# Fitting a nanobody to a WhiB family regulator

A tyrosine, with its broad aromatic ring, sits on a short strand of our target, a WhiB family transcriptional regulator from *Streptomyces uncialis*. That strand, nearby helices and several loops form the site addressed by our binder, a 113-residue nanobody.

Target sequence: MHLDTSRAACRALTAPDLWYSEPTTGDAKAVCDACPIRRACAEYALAHDEPHGVWGGLTVRERRRILDPDTDHYLDRGGRIRRPCGSFGALLTHRSRGETCARCEATQQQRIEQQRRQAAARRAARQTGAQAPAIAA

Starting nanobody: QVQLVESGGGLVQPGRSLRLSCAASGYIVIFYPMAWYRQAPGKQRELVASIYRGTSLTYADSVKGRFTISRDNGKNTVYLQMNSLKPEDTAVYYCNVGDGDYWGQGTQVTVSS

This is the structural model for those sequences.
């Protein structure tokens, strides 16, 4: 894979150490957020297992999570780190970014429906004077 | 330039097989969750199968045991092997990268006698 860095946003700055120091990774990520080659830069660092620095807005820790087979982090279509869809945390992330995700919305609808069934069962049990039946194993 | 191109659809008789392909340019597919969705006329698009890291596989209940998602990292391509096809599998099938909301033209699969 070839990475063309001629349009990299970080080349315009005079403080390259921002990308390689833990206290300044937030500042580096902010510059990368506006970078026209950000996703390609992130993929390059992942493909080469770059051991240092912020690449494409991803810290070393974030890249390790994406590469670690024991975690479930991944890149979304825009090259940003995410948790797998189908969780409430992923849904909140989608909504905070103005995104629509059918998988996450369907999971939320299933949870809402389950809560409605549980509430109806509790109401029915109170109306008959009996406790709600235990869920069978 | 980034493009996902679906292919391999067609008209087949029930019980037959098809293999769909999704060629990705501008994405290194191993770093993204990849998925197949389908949409039948008048219905909402639904997840068919997804793959992440080769070990995180998900299938819709209606296709389990019949469909297999896989990928070839050397060809940067994702596949859907569809066996024992049924008329209810008739739909346009779409490839998806990174759980995005981008949808191309897809590939038509029609299962009919």
């Amino acid at each position: 894979m070839h990475l063309d860095t001629s349009r990299a946003a970080c080349r315009a700055l005079t403080a390259p150490d921002l990308w390689y120091s833990e206290p300044t990774t937030g500042d580096a990520k902010a510059v990368c957020d506006a970078c026209p080659i950000r996703r390609a830069c992130a993929e390059y660092a992942l493909a080469h297992d770059e051991p240092h620095g912020v690449w494409g807005g991803l810290t070393v820790r974030e890249r390790r999570r994406i590469l670690d087979p024991d975690t479930d982090h991944y890149l979304d279509r825009g090259g940003r780190i995410r948790r797998p869809c189908g969780s409430f945390g992923a849904l909140l992330t989608h909504r905070s970014r103005g995104e629509t995700c059918a998988r996450c919305e369907a999971t939320q609808q299933q949870r809402i429906e389950q809560q409605r069934r549980q509430a109806a069962a509790r109401r029915a049990a109170r109306q008959t004077g009996a406790q709600a039946p235990a869920i069978a194993a | 330039q980034v493009q996902l191109v679906e292919s391999g659809g067609g008209l087949v008789q029930p019980g037959r097989s098809l293999r769909l392909s999704c060629a990705a340019s501008g994405y290194i597919v191993i770093f993204y969750p990849m998925a197949w969705y389908r949409q039948a006329p008048g219905k909402q698009r639904e997840l068919v199968a997804s793959i992440y890291r080769g070990t995180s596989l998900t299938y819709a209940d209606s296709v389990k045991g019949r469909f297999t998602i896989s990928r070839d990292n050397g060809k940067n391509t994702v596949y859907l092997q569809m066996n024992s096809l049924k008329p209810e599998d008739t739909a346009v099938y779409y490839c998806n990268v990174g759980d995005g909301d981008y949808w191309g033209q897809g590939t038509q699969v029609t299962v009919s006698s």

Every structure and outcome here comes from computation rather than measurement, and real binding may differ. Numbering runs sequentially along each chain, without an antibody numbering scheme. We compare each variant with the current lead, which at first is the starting nanobody.

## 1. G100Y

The binder's Gly100, in CDR3, only grazes the target's Arg77. If we introduce G100Y, does predicted binding go down?

Yes, it drops, and the model cannot place the variant reliably. The loop may need glycine's flexibility or lack room for a ring. We keep the starting design.

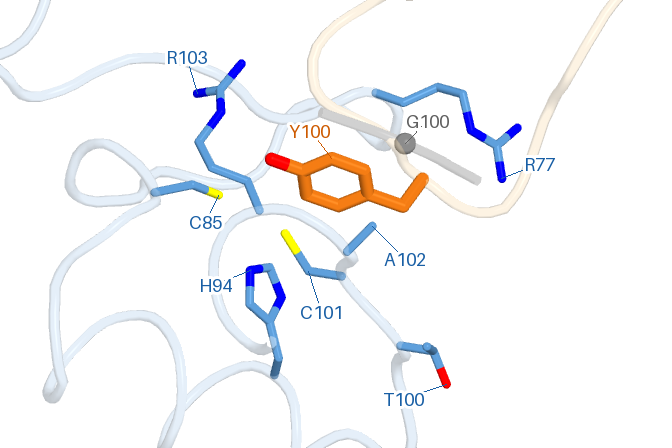
G100Y laid onto the earlier design's pose near target Arg77, Cys85 and Arg103, with the old side chain gray, the new one orange and target residues blue. Here and below, any dashes link polar atoms that lie close in one sampled model; the text goes by what most predictions agree on, which may be fewer bonds.

## 2. P33D/R53K

In CDR1, Pro33 rests against the target's Tyr74. In CDR2, Arg53 hydrogen-bonds to the backbone of target Ile66, Thr71 and His73. Would P33D/R53K be worth keeping?

Not especially; predicted binding barely changes, so the lead stays. Asp33 still meets the tyrosine, and Lys53 keeps those backbone bonds while adding bonds to target Asp68 and Thr71. Elsewhere, the binder's Leu47 reaches target Arg103, and its Tyr52 trades target His73 and Tyr74 for Pro84. Gains and losses may simply cancel.

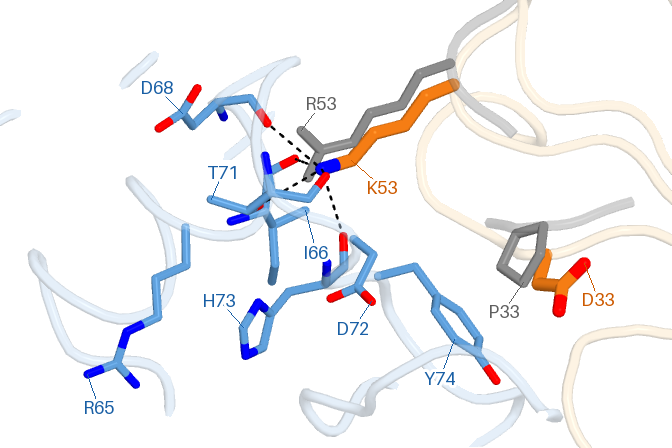
P33D/R53K with target Ile66, Asp68, Thr71, His73 and Tyr74.

## 3. G26S/F31L

Both positions lie in CDR1. The backbone of Gly26 bonds to the target's Arg39, while Phe31 lies against target Leu46, Ala47 and Leu75 and pairs with the Leu75 backbone. Is G26S/F31L predicted to be beneficial, detrimental or neutral?

Detrimental, with no dependable pose, so we set it aside. Leucine may cover this hydrophobic patch less well than a ring, or serine may strain the loop.

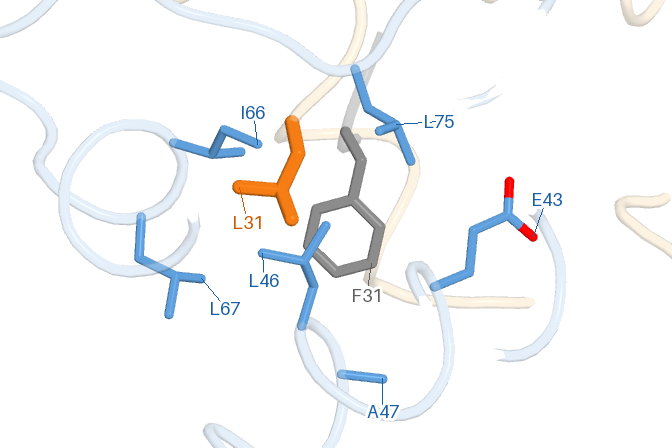
F31L beside target Leu46, Ala47 and Leu75.

## 4. Y27I/G98Q

Tyr27 in CDR1 touches the target's Arg39 and Arg77 and bonds to the Arg77 backbone. Gly98 in CDR3 makes a backbone-to-backbone bond with that same Arg77. Does Y27I/G98Q lower predicted binding?

It does, and the lead is unchanged. The pose becomes uncertain, leaving us no contacts to read. Aromatic rings suit the flat, charged ends of arginines, so losing one could hurt, but so could glutamine's added bulk.

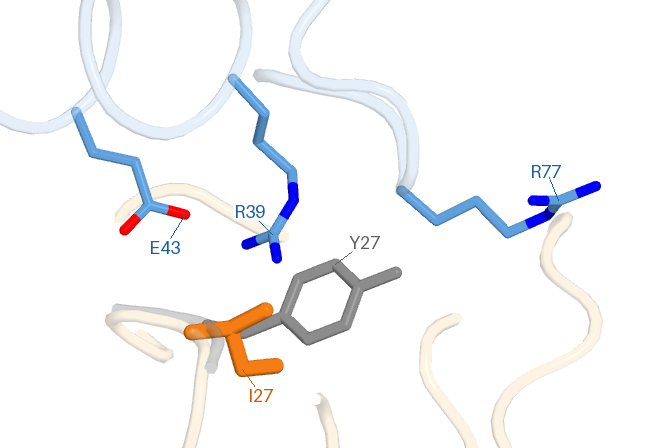
Y27I with target Arg39, Glu43 and Arg77.

## 5. F31I/Y32W

We return to Phe31, on the target's leucine patch. Its CDR1 neighbor Tyr32 hydrogen-bonds to target Glu43 and nestles against Glu43, Leu75 and Asp76. Should we adopt F31I/Y32W?

No, predicted binding declines, and no convincing complex emerges. Isoleucine removes one ring, while tryptophan enlarges the other and drops its hydroxyl. Either could spoil the fit.

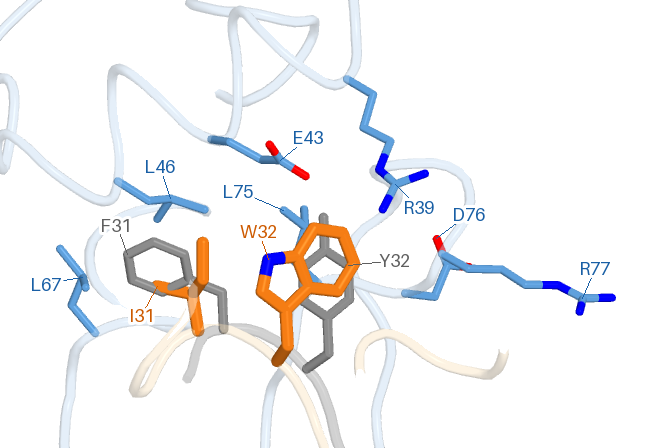
F31I/Y32W among target Glu43, Leu46, Leu75 and Asp76.

## 6. Y27F

Y27F keeps the binder's ring against target Arg39 and Arg77 and removes only the hydroxyl. Which would you expect: beneficial, detrimental or neutral?

The prediction is detrimental, with an unsettled pose, and the tyrosine stays. A ring alone seems insufficient, perhaps because phenylalanine cannot make the side-chain bond to the target's Arg77 backbone.

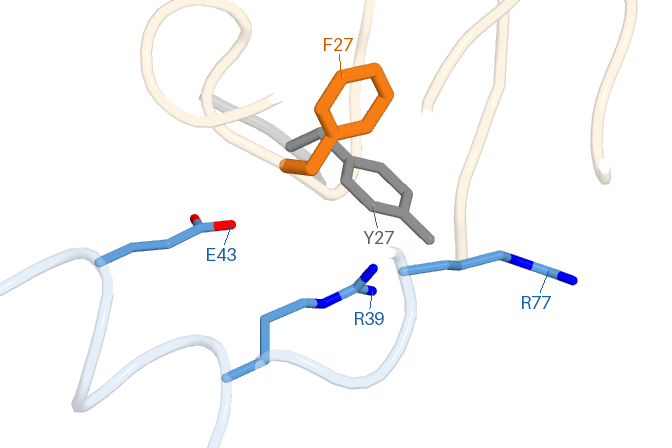
Y27F near target Arg39 and Arg77.

## 7. G26A/Y32D

The binder's Gly26 bonds to target Arg39, and its Tyr32 bonds to target Glu43 while touching Leu75 and Asp76. With G26A/Y32D, does modelled binding fall?

Yes, and the model finds no trustworthy placement, so we move on. Aspartate would put a negative charge near two acidic target residues, a plausible penalty, though we cannot separate it from the loss of glycine.

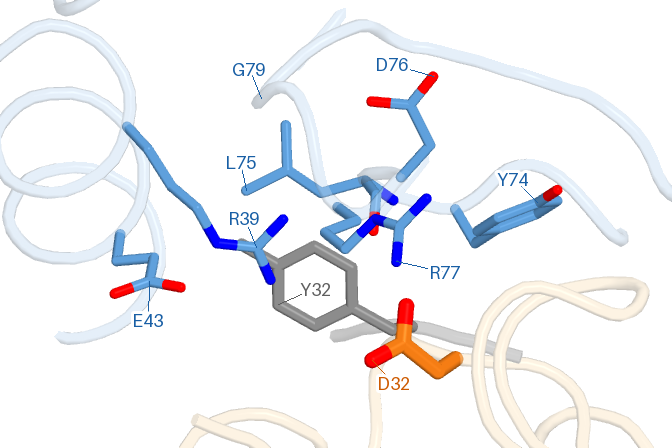
Y32D with target Glu43, Leu75 and Asp76.

## 8. P33Y/D99N

The binder's Pro33 contacts target Tyr74. Asp99, in CDR3, touches target Cys85 and forms a salt bridge with target Arg103. Does P33Y/D99N earn a place in the design?

No, binding is predicted to weaken, and the pose is unresolved. Neutral asparagine cannot form a salt bridge, and a tyrosine at position 33 might crowd the target's own ring. Either explanation remains open.

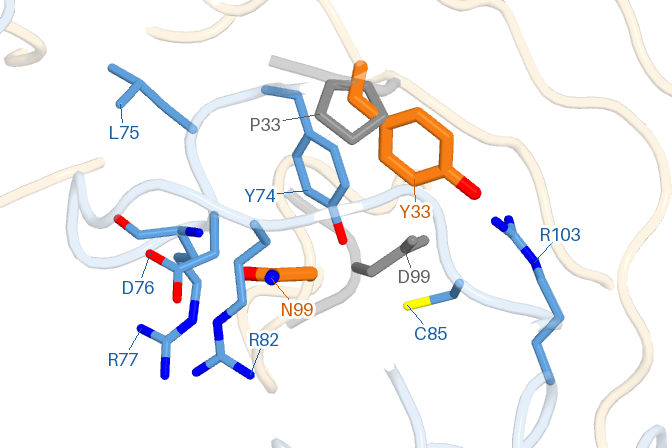
P33Y/D99N laid onto the earlier design's pose near target Tyr74, Cys85 and Arg103.

## 9. Y32T

Now the binder's Tyr32, which spans target Glu43, Leu75 and Asp76, changes alone. Threonine also carries a hydroxyl, so is Y32T predicted to help, harm or do neither?

It harms, yielding no reliable pose, and we retain tyrosine. Threonine is probably too short to reach the glutamate and fill the space beside the strand. The earlier tryptophan and aspartate variants, though confounded, also fit a need for tyrosine's particular shape and chemistry.

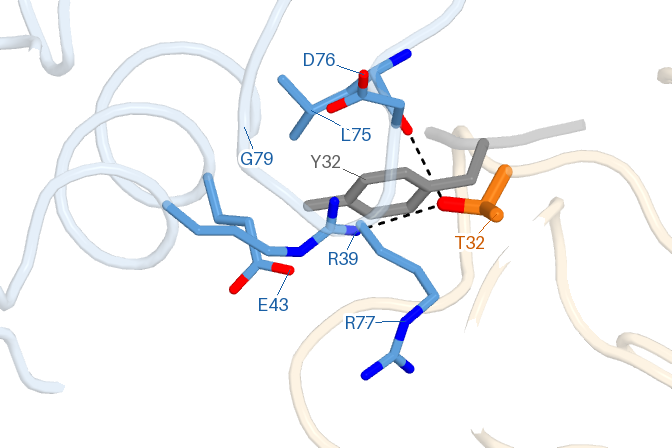
Y32T facing target Glu43, Leu75 and Asp76.

## 10. I28L/G100Y

Ile28 in CDR1 leans on the target's Met1 and Glu43, and Gly100 lightly brushes target Arg77. If we introduce I28L/G100Y, does predicted binding go down?

Yes, again without a credible pose, and the lead stands. G100Y was unfavorable alone, so we learn only that leucine at position 28 does not rescue it.

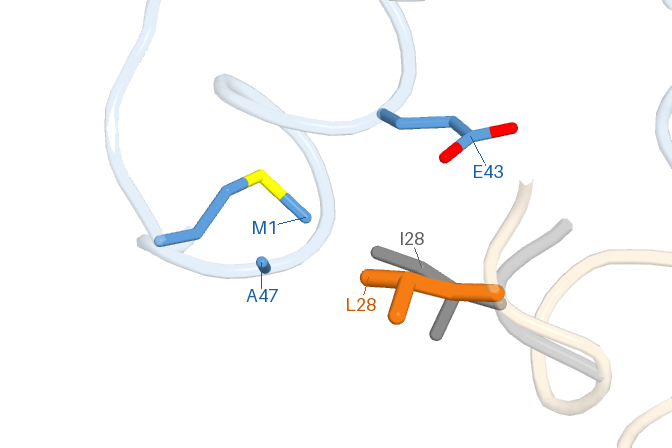
I28L beside target Met1 and Glu43.

## 11. F31Y/P33N

The binder's Phe31 covers target Leu46, Ala47 and Leu75, and its Pro33 meets target Tyr74. Would F31Y/P33N be worth keeping?

Yes, predicted binding improves, and this variant becomes the current lead. Tyr31 keeps both leucine contacts and the backbone pairing with target Leu75, and adds hydrogen bonds to the backbone of target Leu46 and Ala47. Asn33 still touches target Tyr74.

The new hydroxyl offers an appealing explanation, since it can anchor the ring to exposed backbone on the target's helix. But replacing proline may also relax the loop, so the credit belongs to the pair.

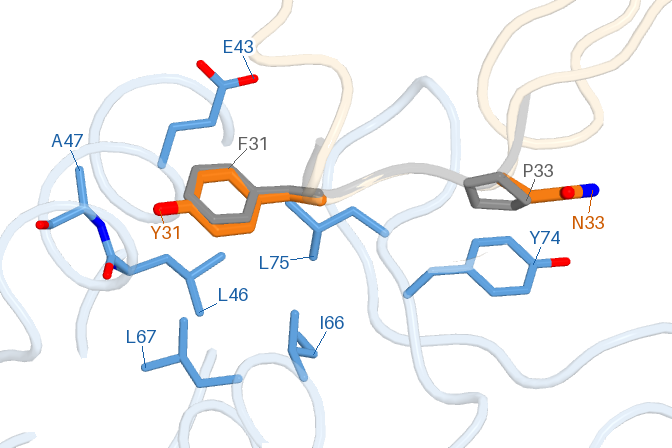
F31Y/P33N with target Leu46, Ala47, Tyr74 and Leu75.

## 12. G98S

The binder's Gly98 pairs with the backbone of target Arg77. How would you classify the predicted effect of G98S: beneficial, detrimental or neutral?

Beneficial, and we carry it forward. Ser98 lies against target Tyr74 and Asp76 and hydrogen-bonds to the Leu75 backbone. The Arg77 bond disappears, as does a bond that the binder's Asp99 was making to target Tyr74.

A small polar side chain apparently fits along the strand well enough to repay those losses. The longer glutamine may not, although we saw it only alongside Y27I.

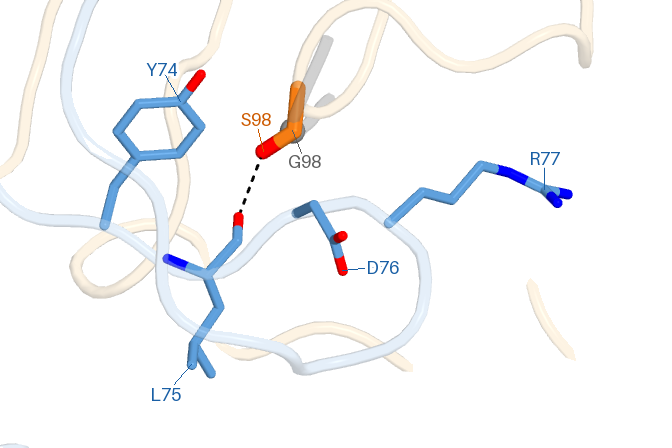
G98S along target Tyr74, Leu75, Asp76 and Arg77.

## 13. I28E

In the current lead, Ile28 touches target Met1 and Glu43, and its backbone bonds to Glu43. Does I28E reduce predicted binding?

Yes, so isoleucine stays. Glu28 preserves all those contacts, although the binder's Ser56 loses a bond to target Asp72. The local contacts therefore do not explain the decline; repulsion between the two glutamates is a reasonable guess.

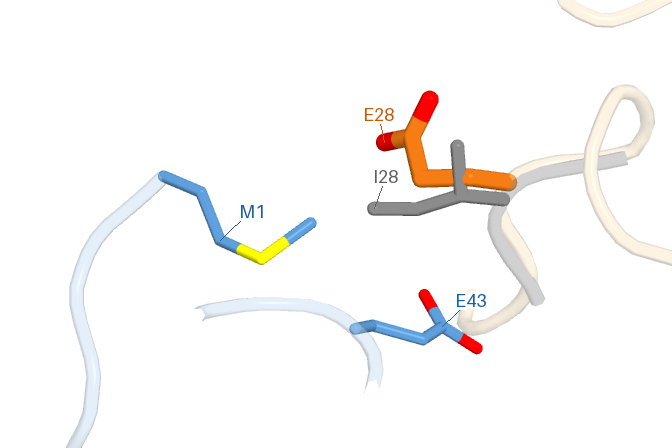
I28E next to target Met1 and Glu43.

## 14. G54N/S56R

In CDR2, Gly54 has no consistent contact with the target, while Ser56 hydrogen-bonds to target Asp72. Is there a case for adopting G54N/S56R?

Not much; computed binding is about the same, and we keep the lead. Asn54 finds no stable partner. Arg56 lies against target Asp72 and bonds to the Asp70 backbone, apparently exchanging one polar contact for another. A positive charge near acidic residues does not guarantee a salt bridge.

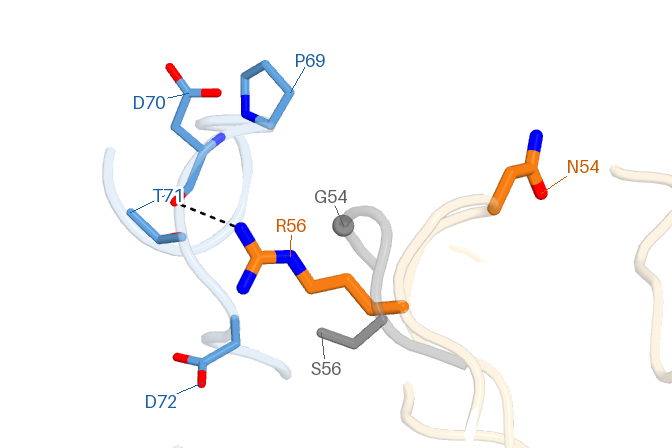
G54N/S56R beside target Asp70, Thr71 and Asp72.

## 15. R53V/G54N

In the current lead, Arg53 rests on target Leu67 without its original backbone bonds, and Gly54 remains unengaged. Is R53V/G54N expected to be beneficial, detrimental or neutral?

Beneficial, giving us a new lead. Val53 settles against target Tyr74, while Asn54 touches target Pro69 and bonds to the Thr71 backbone. The binder's Tyr52 gives up target Tyr74, and its Ser56 loses the Asp72 bond.

The same asparagine found no partner in the previous variant. Perhaps compact, hydrophobic valine suits the target's ring and lets the loop shift into reach, but neither mutation is tested alone.

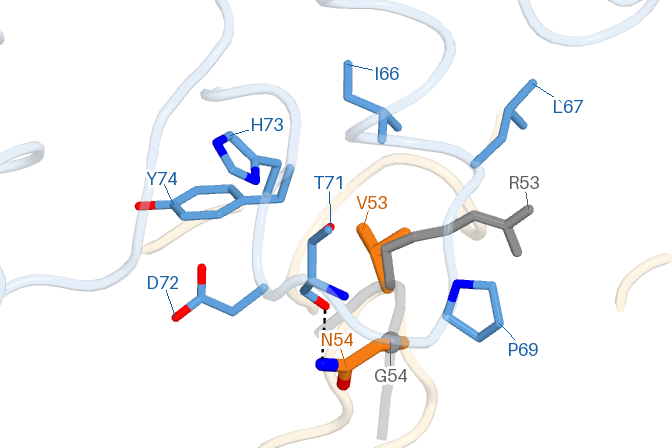
R53V/G54N with target Leu67, Pro69, Thr71 and Tyr74.

## 16. Y27N

The binder's Tyr27 still lies against target Arg39 and Arg77, though it now shows no hydrogen bond there. If we introduce Y27N, does predicted binding go down?

Yes, sharply, and the model cannot settle on a pose. We keep tyrosine. Asparagine probably offers the arginines too little surface. Since phenylalanine also fared worse in the starting design, both ring and hydroxyl may matter, though the present contacts do not show the hydroxyl's role.

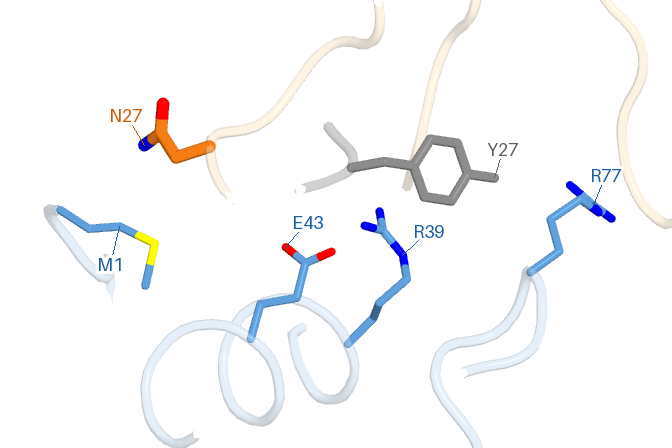
Y27N laid onto the earlier design's pose near target Arg39 and Arg77.

## 17. Y31T

The binder's Tyr31 contacts target Leu46 and Leu75 and bonds to the backbone of Ala47 and Leu75. Would Y31T be worth keeping?

No, predicted binding falls steeply, with no reliable placement, and the lead remains. Threonine likely cannot both cover the leucines and extend its hydroxyl to the helix. This agrees with the earlier leucine and isoleucine variants, which also lacked a ring, although each carried a second mutation.

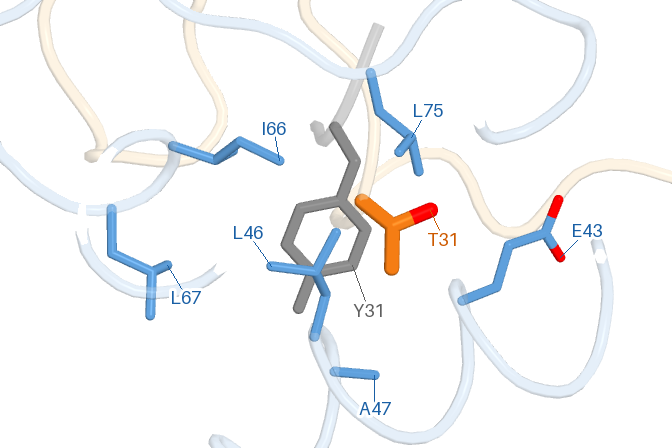
Y31T near target Leu46, Ala47 and Leu75.

## What this target wants

The best design overall comes from variant 15 and carries F31Y/P33N/R53V/G54N/G98S. It is predicted to bind far better than the start, although its modelled interface is only moderately certain.

Final nanobody: QVQLVESGGGLVQPGRSLRLSCAASGYIVIYYNMAWYRQAPGKQRELVASIYVNTSLTYADSVKGRFTISRDNGKNTVYLQMNSLKPEDTAVYYCNVSDGDYWGQGTQVTVSS

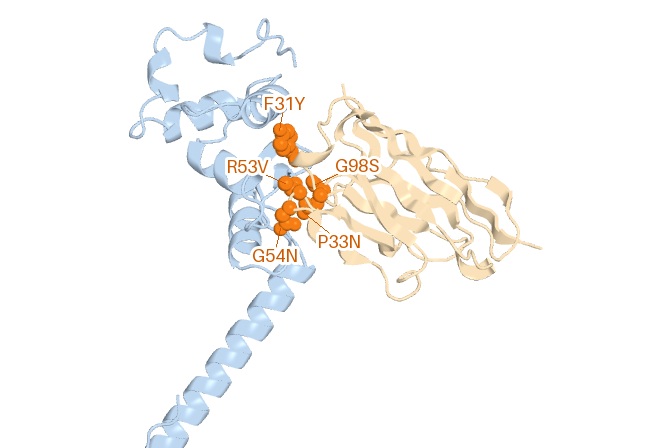
The whole final complex, with the target pale blue, the binder pale orange and side chains that differ from the start as orange spheres.

The predictions favor three tyrosines in CDR1. The binder's Tyr27 lies against target Arg39 and Arg77, its Tyr31 covers target Leu46 and Leu75 while bonding to backbone, and its Tyr32 links target Glu43 to the strand. Nearby, they favor hydrophobic Ile28 against target Met1 and Glu43, and give no reason to replace Gly26, whose backbone bonds to target Arg39.

Around the target's Tyr74, they favor compact binder side chains: Asn33, Val53 and Ser98, with Asn54 reaching the adjacent target loop. Of these, only serine has an isolated benefit. At the edges, the binder's Tyr52 meets target Pro84 and its Tyr102 meets target Arg77, though neither is tested by mutation.

The predictions argue against shrinking the three CDR1 tyrosines, removing the hydroxyl at position 27, placing acidic side chains near the target's Glu43, or putting a bulky ring at binder position 100.